# Minibinder substitutions against a Bacillaceae dihydropteroate synthase

The site on this Bacillaceae dihydropteroate synthase posed a problem of mixed chemistry. An exposed strand edge needed hydrogen-bond partners, the nonpolar side chains around it needed cover, and nearby charges had to be accommodated. All structures and binding effects described here were computed, not measured.

Target sequence: MWGAKKEPEIAQVAAEKKVPIILMHNRNNKEYQHLIEDCITDLEESIDIARQAGVKKGDIIIDPGIGFAKTVEDNLQVMRNLEQFQSLDYPLLLGTSRKSLIGKTLELPVDQRDEATGATVIYGMMKGAQIVRVHNVAMTVRMTKMTDLLLRKGCDY

Starting 81-residue minibinder: RLLFDDVPGLYQTPAGRIIYLADYDDDAPADAEYVVTLFGVEPVEDAPEDADDAPFNRRFRTKAEALRFVDRFAEALRRLR

The two are predicted to dock like this:
């Protein structure tokens, strides 16, 4: 997570207060040798910082950082390869809601981005996302419930 | 099947997925005095044009509301499947 690398004291405070911490991928540039591997390596560094500060494994959430230190093409590639982040073995949070990725690719104003947000959320959940941060919670809950039914998760169908 | 009726904008589905609302700068209550950060403090004024314009935080008017959000989110996290 960018914050933990930049201010290691944040991880120590989270450990002392025994609260969850989100480690989001970010960096000072958009220069990648191998995009997905580099994002995972950056996140591993953040995880190491948080663990050394005393944050327990069960209190760590990872986030690929859609819209941070990434081009439009980088964001699309991260989305297409979300399953590779499962190798870190932490719950994956996806924050795509109404973001400029959608606006730049579909040429939509912010108030028309919820359908595309839903598409990215469903797509990401099929690739392992367990936590999503959204503006339209009610819509997302309904879409998620239907998706999980189709995936046979949390039901007996 | 965990619905957190006492924490608006936080849901956990039967499959364990967590869906939550985070405040963006323009959506926060004007009289909010408490901020829950599930992500470390990050200045938003350094965001490039590709970055989204909201920090990862949730704002509350009272400390009790903020602590309840943290407790319920932590509970939901422990229940992921």
């Amino acid at each position: 997570m960018w914050g933990a690398k930049k201010e290691p004291e944040i991880a120590q405070v989270a450990a002392e207060k025994k609260v969850p911490i989100i480690l989001m991928h970010n960096r000072n540039n958009k220069e990648y040798q191998h995009l997905i591997e580099d994002c995972i390596t950056d996140l591993e560094e953040s995880i190491d910082i948080a663990r050394q500060a005393g944050v327990k494994k069960g209190d760590i959430i990872i986030d690929p950082g859609i819209g941070f230190a990434k081009t439009v093409e980088d964001n699309l590639q991260v989305m297409r390869n979300l399953e590779q982040f499962q190798s870190l073995d932490y719950p994956l949070l996806l924050g795509t809601s109404r973001k400029s990725l959608i606006g730049k690719t579909l040429e939509l104003p912010v108030d028309q981005r919820d359908e595309a947000t839903g598409a990215t959320v469903i797509y990401g959940m099929m690739k392992g996302a367990q936590i999503v941060r959204v503006h339209n919670v009610a819509m997302t809950v309904r879409m998620t419930k239907m998706t999980d039914l189709l995936l046979r998760k949390g039901c007996d169908y | 099947r965990l619905l957190f009726d006492d924490v608006p904008g936080l849901y956990q589905t039967p499959a364990g997925r967590i869906i939550y609302l985070a405040d963006y700068d323009d959506d926060a209550p004007a009289d909010a005095e408490y901020v829950v950060t599930l992500f470390g403090v990050e200045p938003v004024e350094d965001a490039p044009e590709d970055a989204d314009d909201a920090p990862f935080n949730r704002r509350f008017r009272t400390k009790a509301e903020a602590l309840r959000f943290v407790d319920r989110f932590a509970e939901a996290l422990r229940r992921l499947r």

The binder's second strand paired with the target's through backbone hydrogen bonds from binder I18 and Y20 to target Q130, V132 and V134. Binder R17 formed a salt bridge with target D148, and the binder's helix lay against target P20, I61 and I131. Each variant was built on the current lead, initially this design, and compared with it. All substitutions were in the binder.

## A22D

Loop residue A22 rested against target R133. The substitution was predicted to be binding-neutral. Aspartate added a salt bridge to R133 and a backbone hydrogen bond to target V134, but the cost of desolvating the charges may have cancelled the benefit.

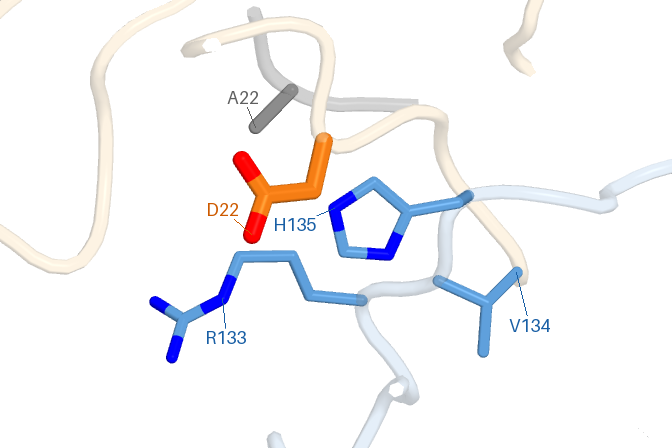
A22D beside target R133, V134 and H135, with the old side chain gray, the new one orange and target residues blue. These views use one predicted model apiece and draw its polar contacts as dashes; the text follows the consensus of the predictions, so the two can differ.

## E42D and L77N

E42, in the fourth strand, had no lasting target contact, while helix residue L77 lay against target P20, D59 and I61. The computed effect was strongly unfavorable, and no reliable pose emerged. A polar amide in a largely nonpolar contact was the likelier cause, although L77N was not tested alone.

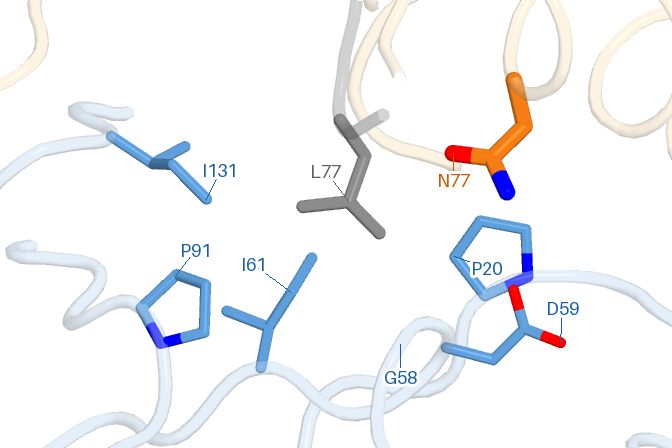
L77N laid onto the earlier pose, near target P20, D59 and I61.

## I18V and D52P

I18 paired with the target strand and touched target I131; loop residue D52 made no persistent contact. Predicted affinity declined. Valine kept the same partners and proline only grazed target R133, so the contacts left the loss unexplained.

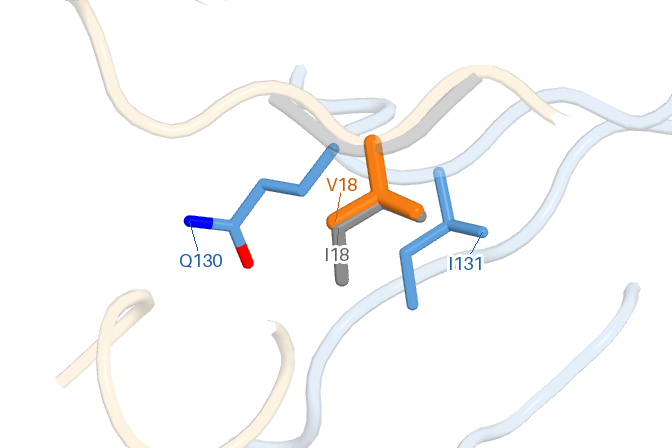
I18V beside target Q130 and I131.

## L21F

L21, in the pairing strand, touched target H135 and V137. With phenylalanine introduced, the modelled interaction remained about as strong. The ring kept H135 but lost V137, suggesting some latitude in how this spot was filled.

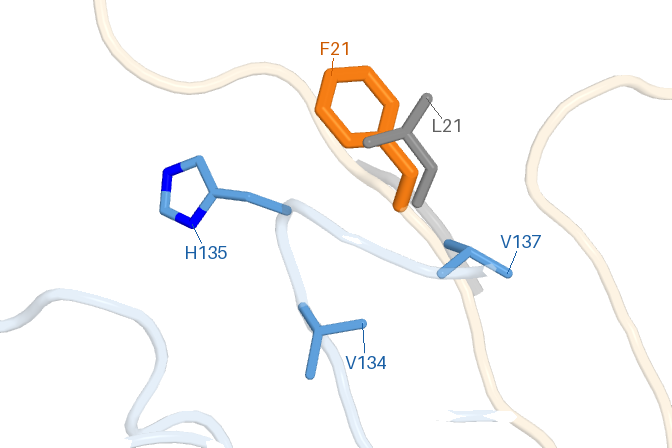
L21F near target H135 and V137.

## V70A

Helix residue V70 lay against target V19. The computed verdict on alanine was inconsequential. That contact disappeared, as did one between binder Y24 and target H135, so both were probably peripheral.

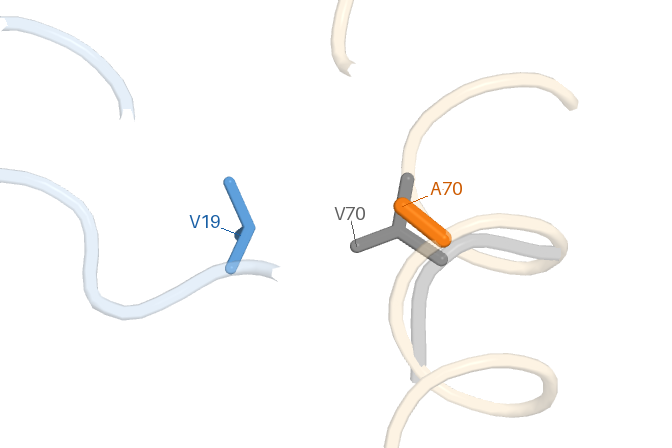
V70A opposite target V19.

## L38N

Loop residue L38 only brushed target I21 and I22. The substitution was a large predicted gain, and this variant became the current lead.

Asparagine sat against target I22 and hydrogen-bonded to its backbone. Neighboring binder F39 gained contacts with target V19, P20 and I61, while binder Y24 and F73 lost target H135 and I61, respectively. The amide probably satisfied a backbone group that leucine could not, and may have helped seat the loop.

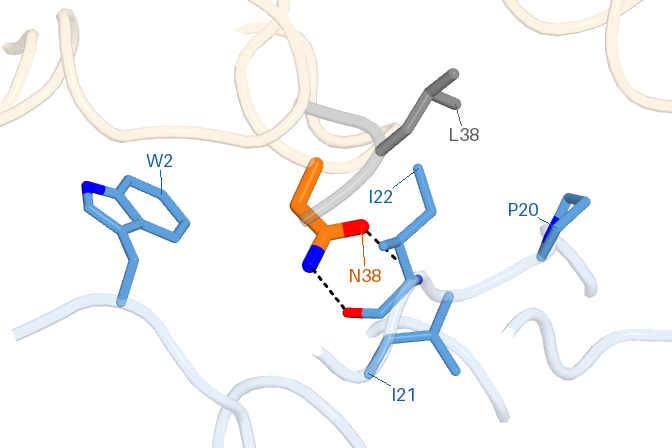
L38N beside target P20, I21 and I22.

## Y20F and R81K

Besides pairing with the target strand, Y20 touched target L93, I131, V132 and R133. Terminal R81 had no stable contact. The computed call on this pair was neutral. Phenylalanine kept all of tyrosine's partners, suggesting that the hydroxyl was dispensable. K81 made a backbone hydrogen bond to target Q130, and binder F39 lost target I61.

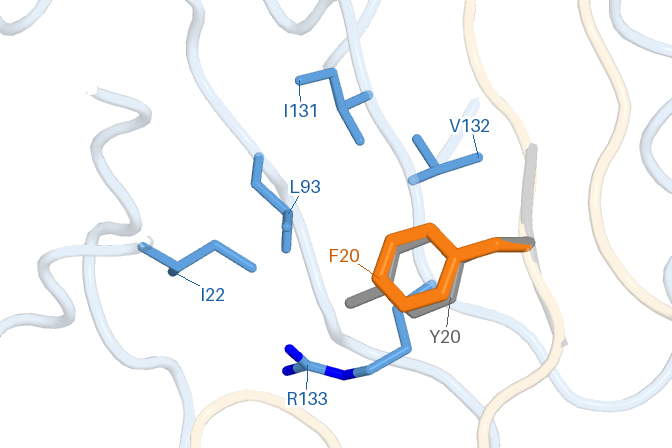
Y20F among target L93, I131 and R133.

## Y20I

The same tyrosine, whose ring spanned target L93, I131, V132 and R133, was changed to isoleucine. Predicted affinity fell below that of the current lead. Backbone pairing survived, but packing shrank to I131 alone. New contacts from binder F73 apparently did not make up for the reduced cover.

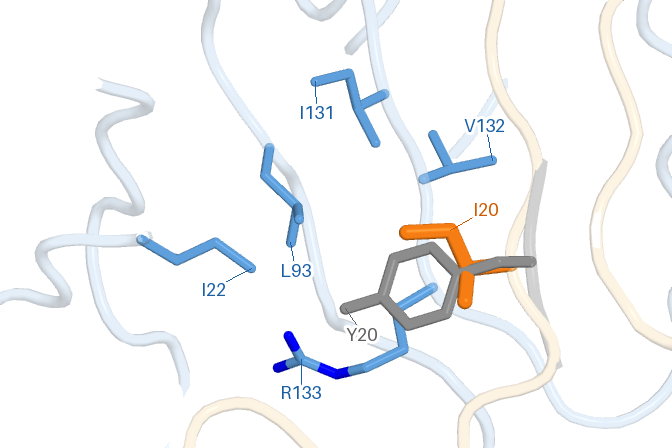
Y20I among target L93, I131 and R133.

## A51G

Loop residue A51 grazed target W2. With glycine there, the modelled interaction was essentially unaltered. The W2 contact vanished and binder F39 traded target V19, P20 and I22 for I10 and V13, suggesting that its loop had more than one workable placement.

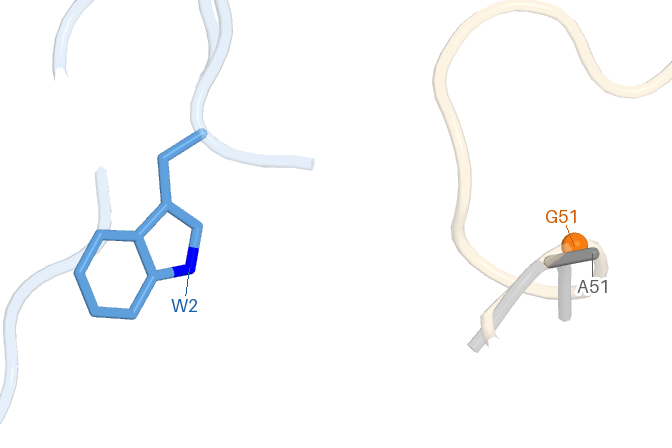
A51G near target W2.

## D52N and D53E

In the same loop, D52 skimmed target R133 and D53 touched target F68. The pair was computed to be of little consequence. Both replacements kept those contacts, so neither the charge at 52 nor the length at 53 appeared critical.

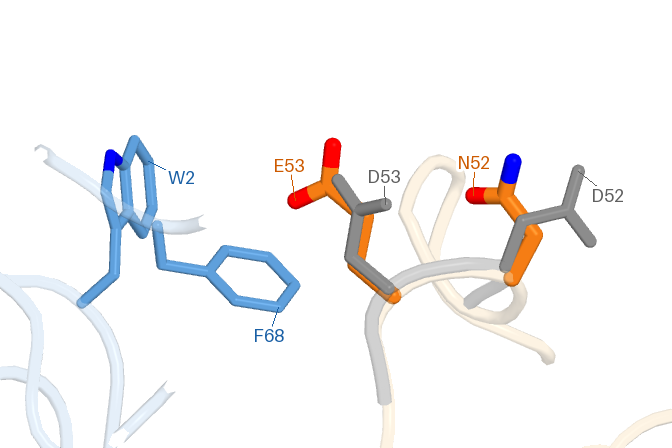
D52N and D53E near target W2 and F68.

## T13H and N38L

T13, in the first strand, lay against target T144, and N38 hydrogen-bonded to the backbone of target I22. Together the substitutions were a large predicted loss.

The pose shifted. H13 only skimmed target K145, D148 and G154, and binder Y11 and A15 lost contacts with that region. Leucine touched I22 without the hydrogen bond. Undoing L38N plausibly explained much of the loss, leaving histidine's share uncertain.

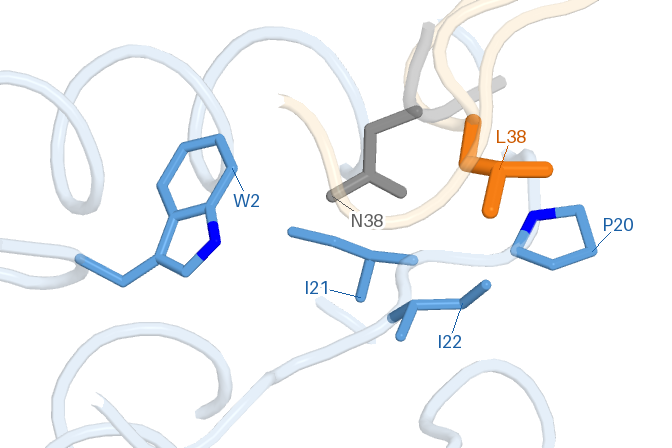
N38L beside target P20, I21 and I22.

## T37A

T37, in the third strand, rested on target W2. The computed call on alanine was unfavorable. It no longer reached W2, and binder D53 and V70 lost target F68 and V19. Threonine may have both covered the tryptophan and, being β-branched, supported the strand leading into N38.

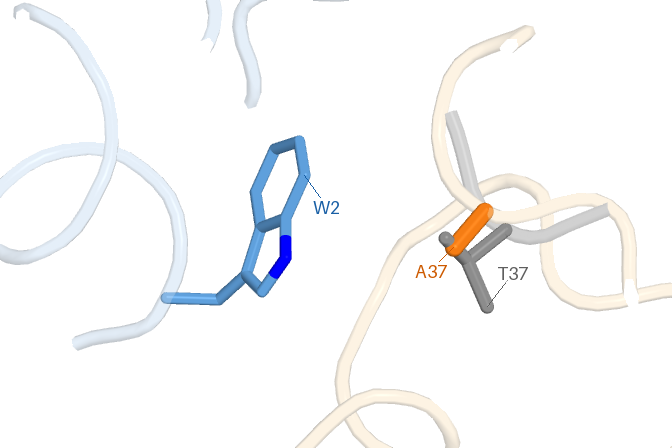
T37A beside target W2.

## Y20L

Leucine replaced the ring that touched target L93, I131, V132 and R133. Predicted affinity dropped. L20 kept the backbone pairing and reached I131 and R133, but no longer packed against L93 or V132. As with isoleucine, cover was probably lost without adequate compensation elsewhere.

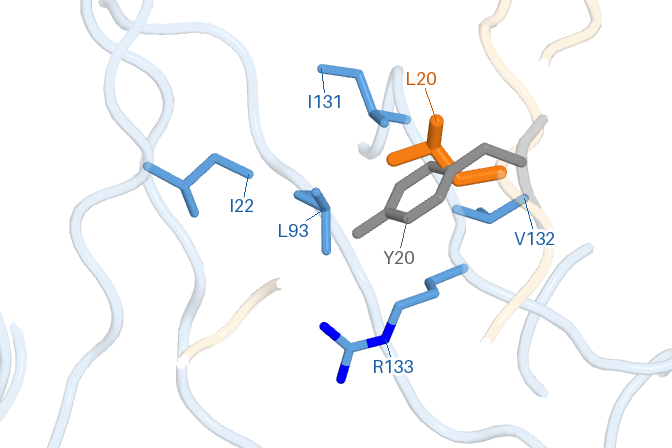
Y20L among target L93, I131 and R133.

## Y20L and N38T

This variant replaced both Y20, with its broad contact on the target strand, and N38, the hydrogen-bond partner of target I22. The modelled interaction weakened greatly, more than with Y20L alone.

Threonine touched I22 but made no hydrogen bond, and binder F39 lost target V19, P20 and I22. Polarity alone seemed insufficient at 38; asparagine's reach and geometry probably mattered.

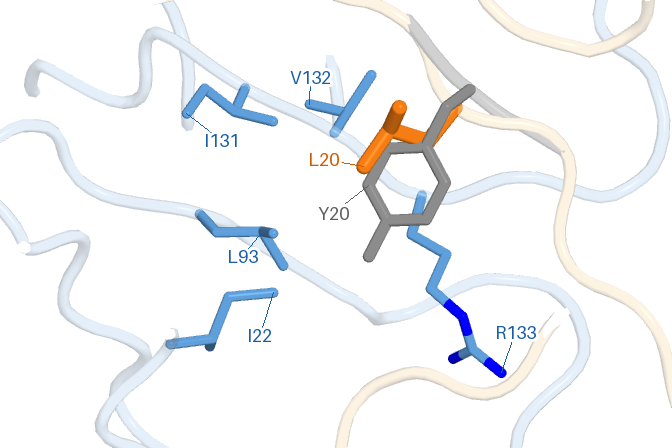
Y20L in the double variant, near target I22, L93, I131 and R133.

## G9M

Loop residue G9 made glancing contact with target V137. The computed verdict on methionine was detrimental. It found no lasting partner, and binder N38 and F39 rearranged their contacts. The interface offered no clear explanation, though the loop may have needed glycine's conformational freedom.

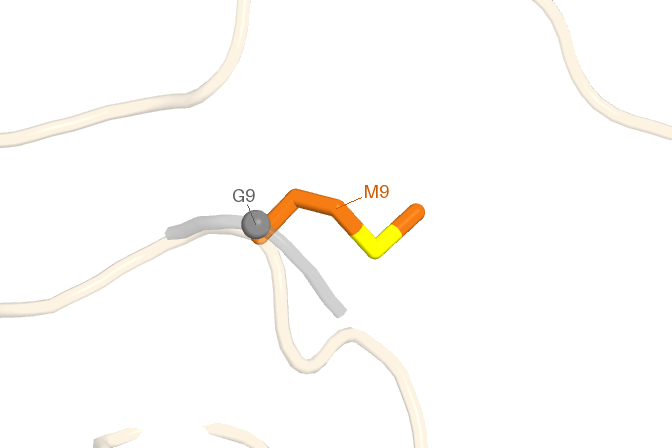
G9M, with no target residue close enough to be drawn.

## N38G and F39N

N38 bonded to target I22, while F39 covered target V19, P20, I22 and I61. The pair was a predicted loss. G38 merely brushed target I10 and A14, and N39 target I10, V13 and K17. The hydrogen bond and the aromatic cover went together, so their contributions could not be separated.

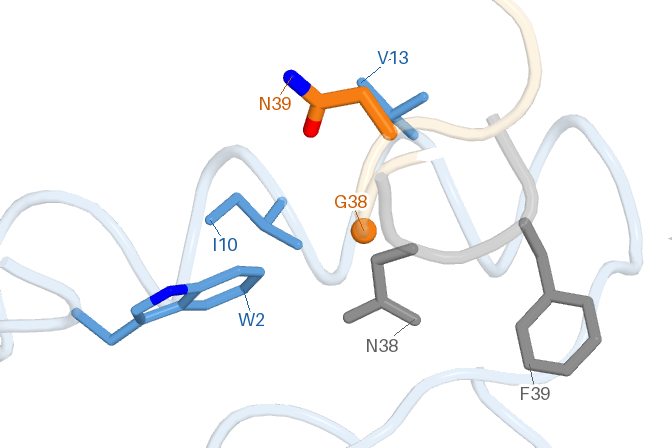
N38G and F39N near target W2, I10 and V13, with the old binder laid onto the new pose.

## A15Q and F56L

These loop residues touched different regions: A15 met target D148 and K153, and F56 met target I22. The computed effect was neutral. Q15 kept only D148, and L56 still reached I22. Binder R17 no longer lay near the like charge of target K153, which may have offset the lost contact.

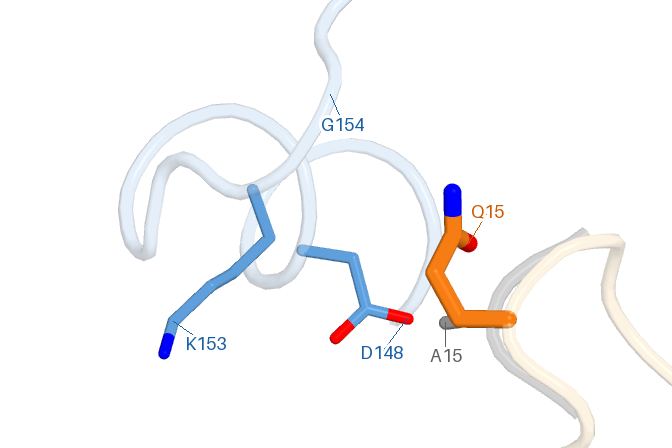
A15Q beside target D148, K153 and G154.

## Y20V and G40I

Y20 spanned target L93, I131, V132 and R133, while G40, in the fourth strand, had no persistent contact. Predicted affinity improved, and this variant became the current lead.

Valine kept the backbone pairing but packed only against R133. I40 reached target V13, binder F73 gained target I61 and I131, and binder P55 gained target M24. Since other aliphatic residues at 20 had fared worse, the new nonpolar contact at 40 may have paid for the missing ring. Valine's preference for strands could also have helped, and neither substitution was tested alone.

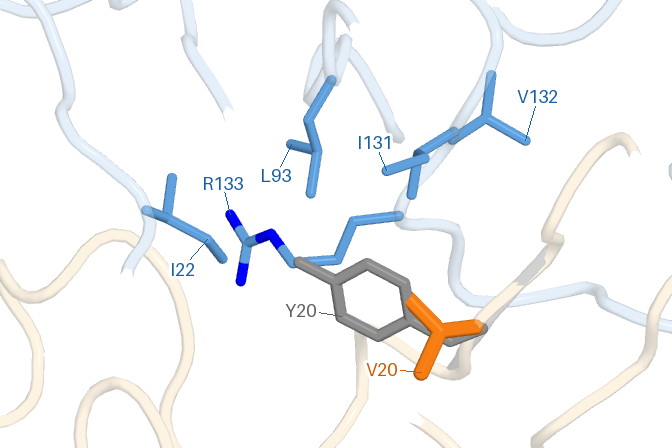
Y20V among target L93, I131 and R133.

## The resulting design

The best design overall carried L38N, Y20V and G40I. It was predicted to bind far better than the starting design, with a confidently modelled interface.

Final sequence: RLLFDDVPGLYQTPAGRIIVLADYDDDAPADAEYVVTNFIVEPVEDAPEDADDAPFNRRFRTKAEALRFVDRFAEALRRLR

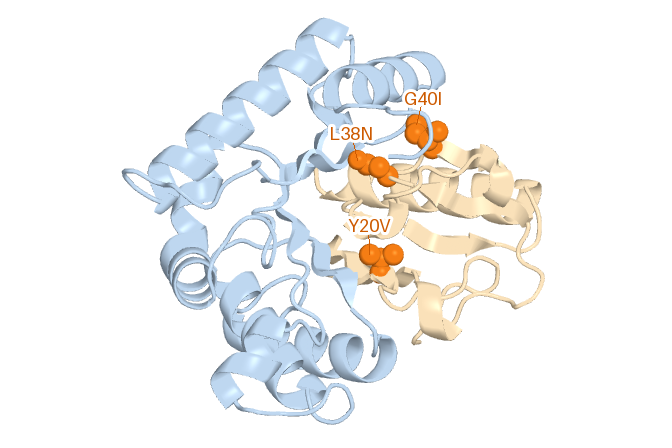
The final complex, with the target pale blue, the binder pale orange and side chains that differ from the start as orange spheres.

## What the target wants from a binder

The predictions favored a strand at binder positions 18–22 that paired with target Q130, V132 and V134, with nonpolar I19 covering target V137, T140, V141 and T144. The R17 salt bridge to target D148 and the helix contacts of binder F73, L77 and L80 completed this core, although none was varied alone.

The clearest preference was for asparagine at binder 38, bonded to the backbone of target I22. Threonine at 37 and glycine at 9 were also favored, and the best design kept F39 over target V19 and P20. Position 20 favored an aromatic ring over leucine or isoleucine, yet valine paired with isoleucine at 40 did better than the tyrosine design.

The predictions argued against leucine or threonine at 38 and, less certainly, against polar replacements for F39 or L77. An extra salt bridge to target R133 brought no predicted benefit.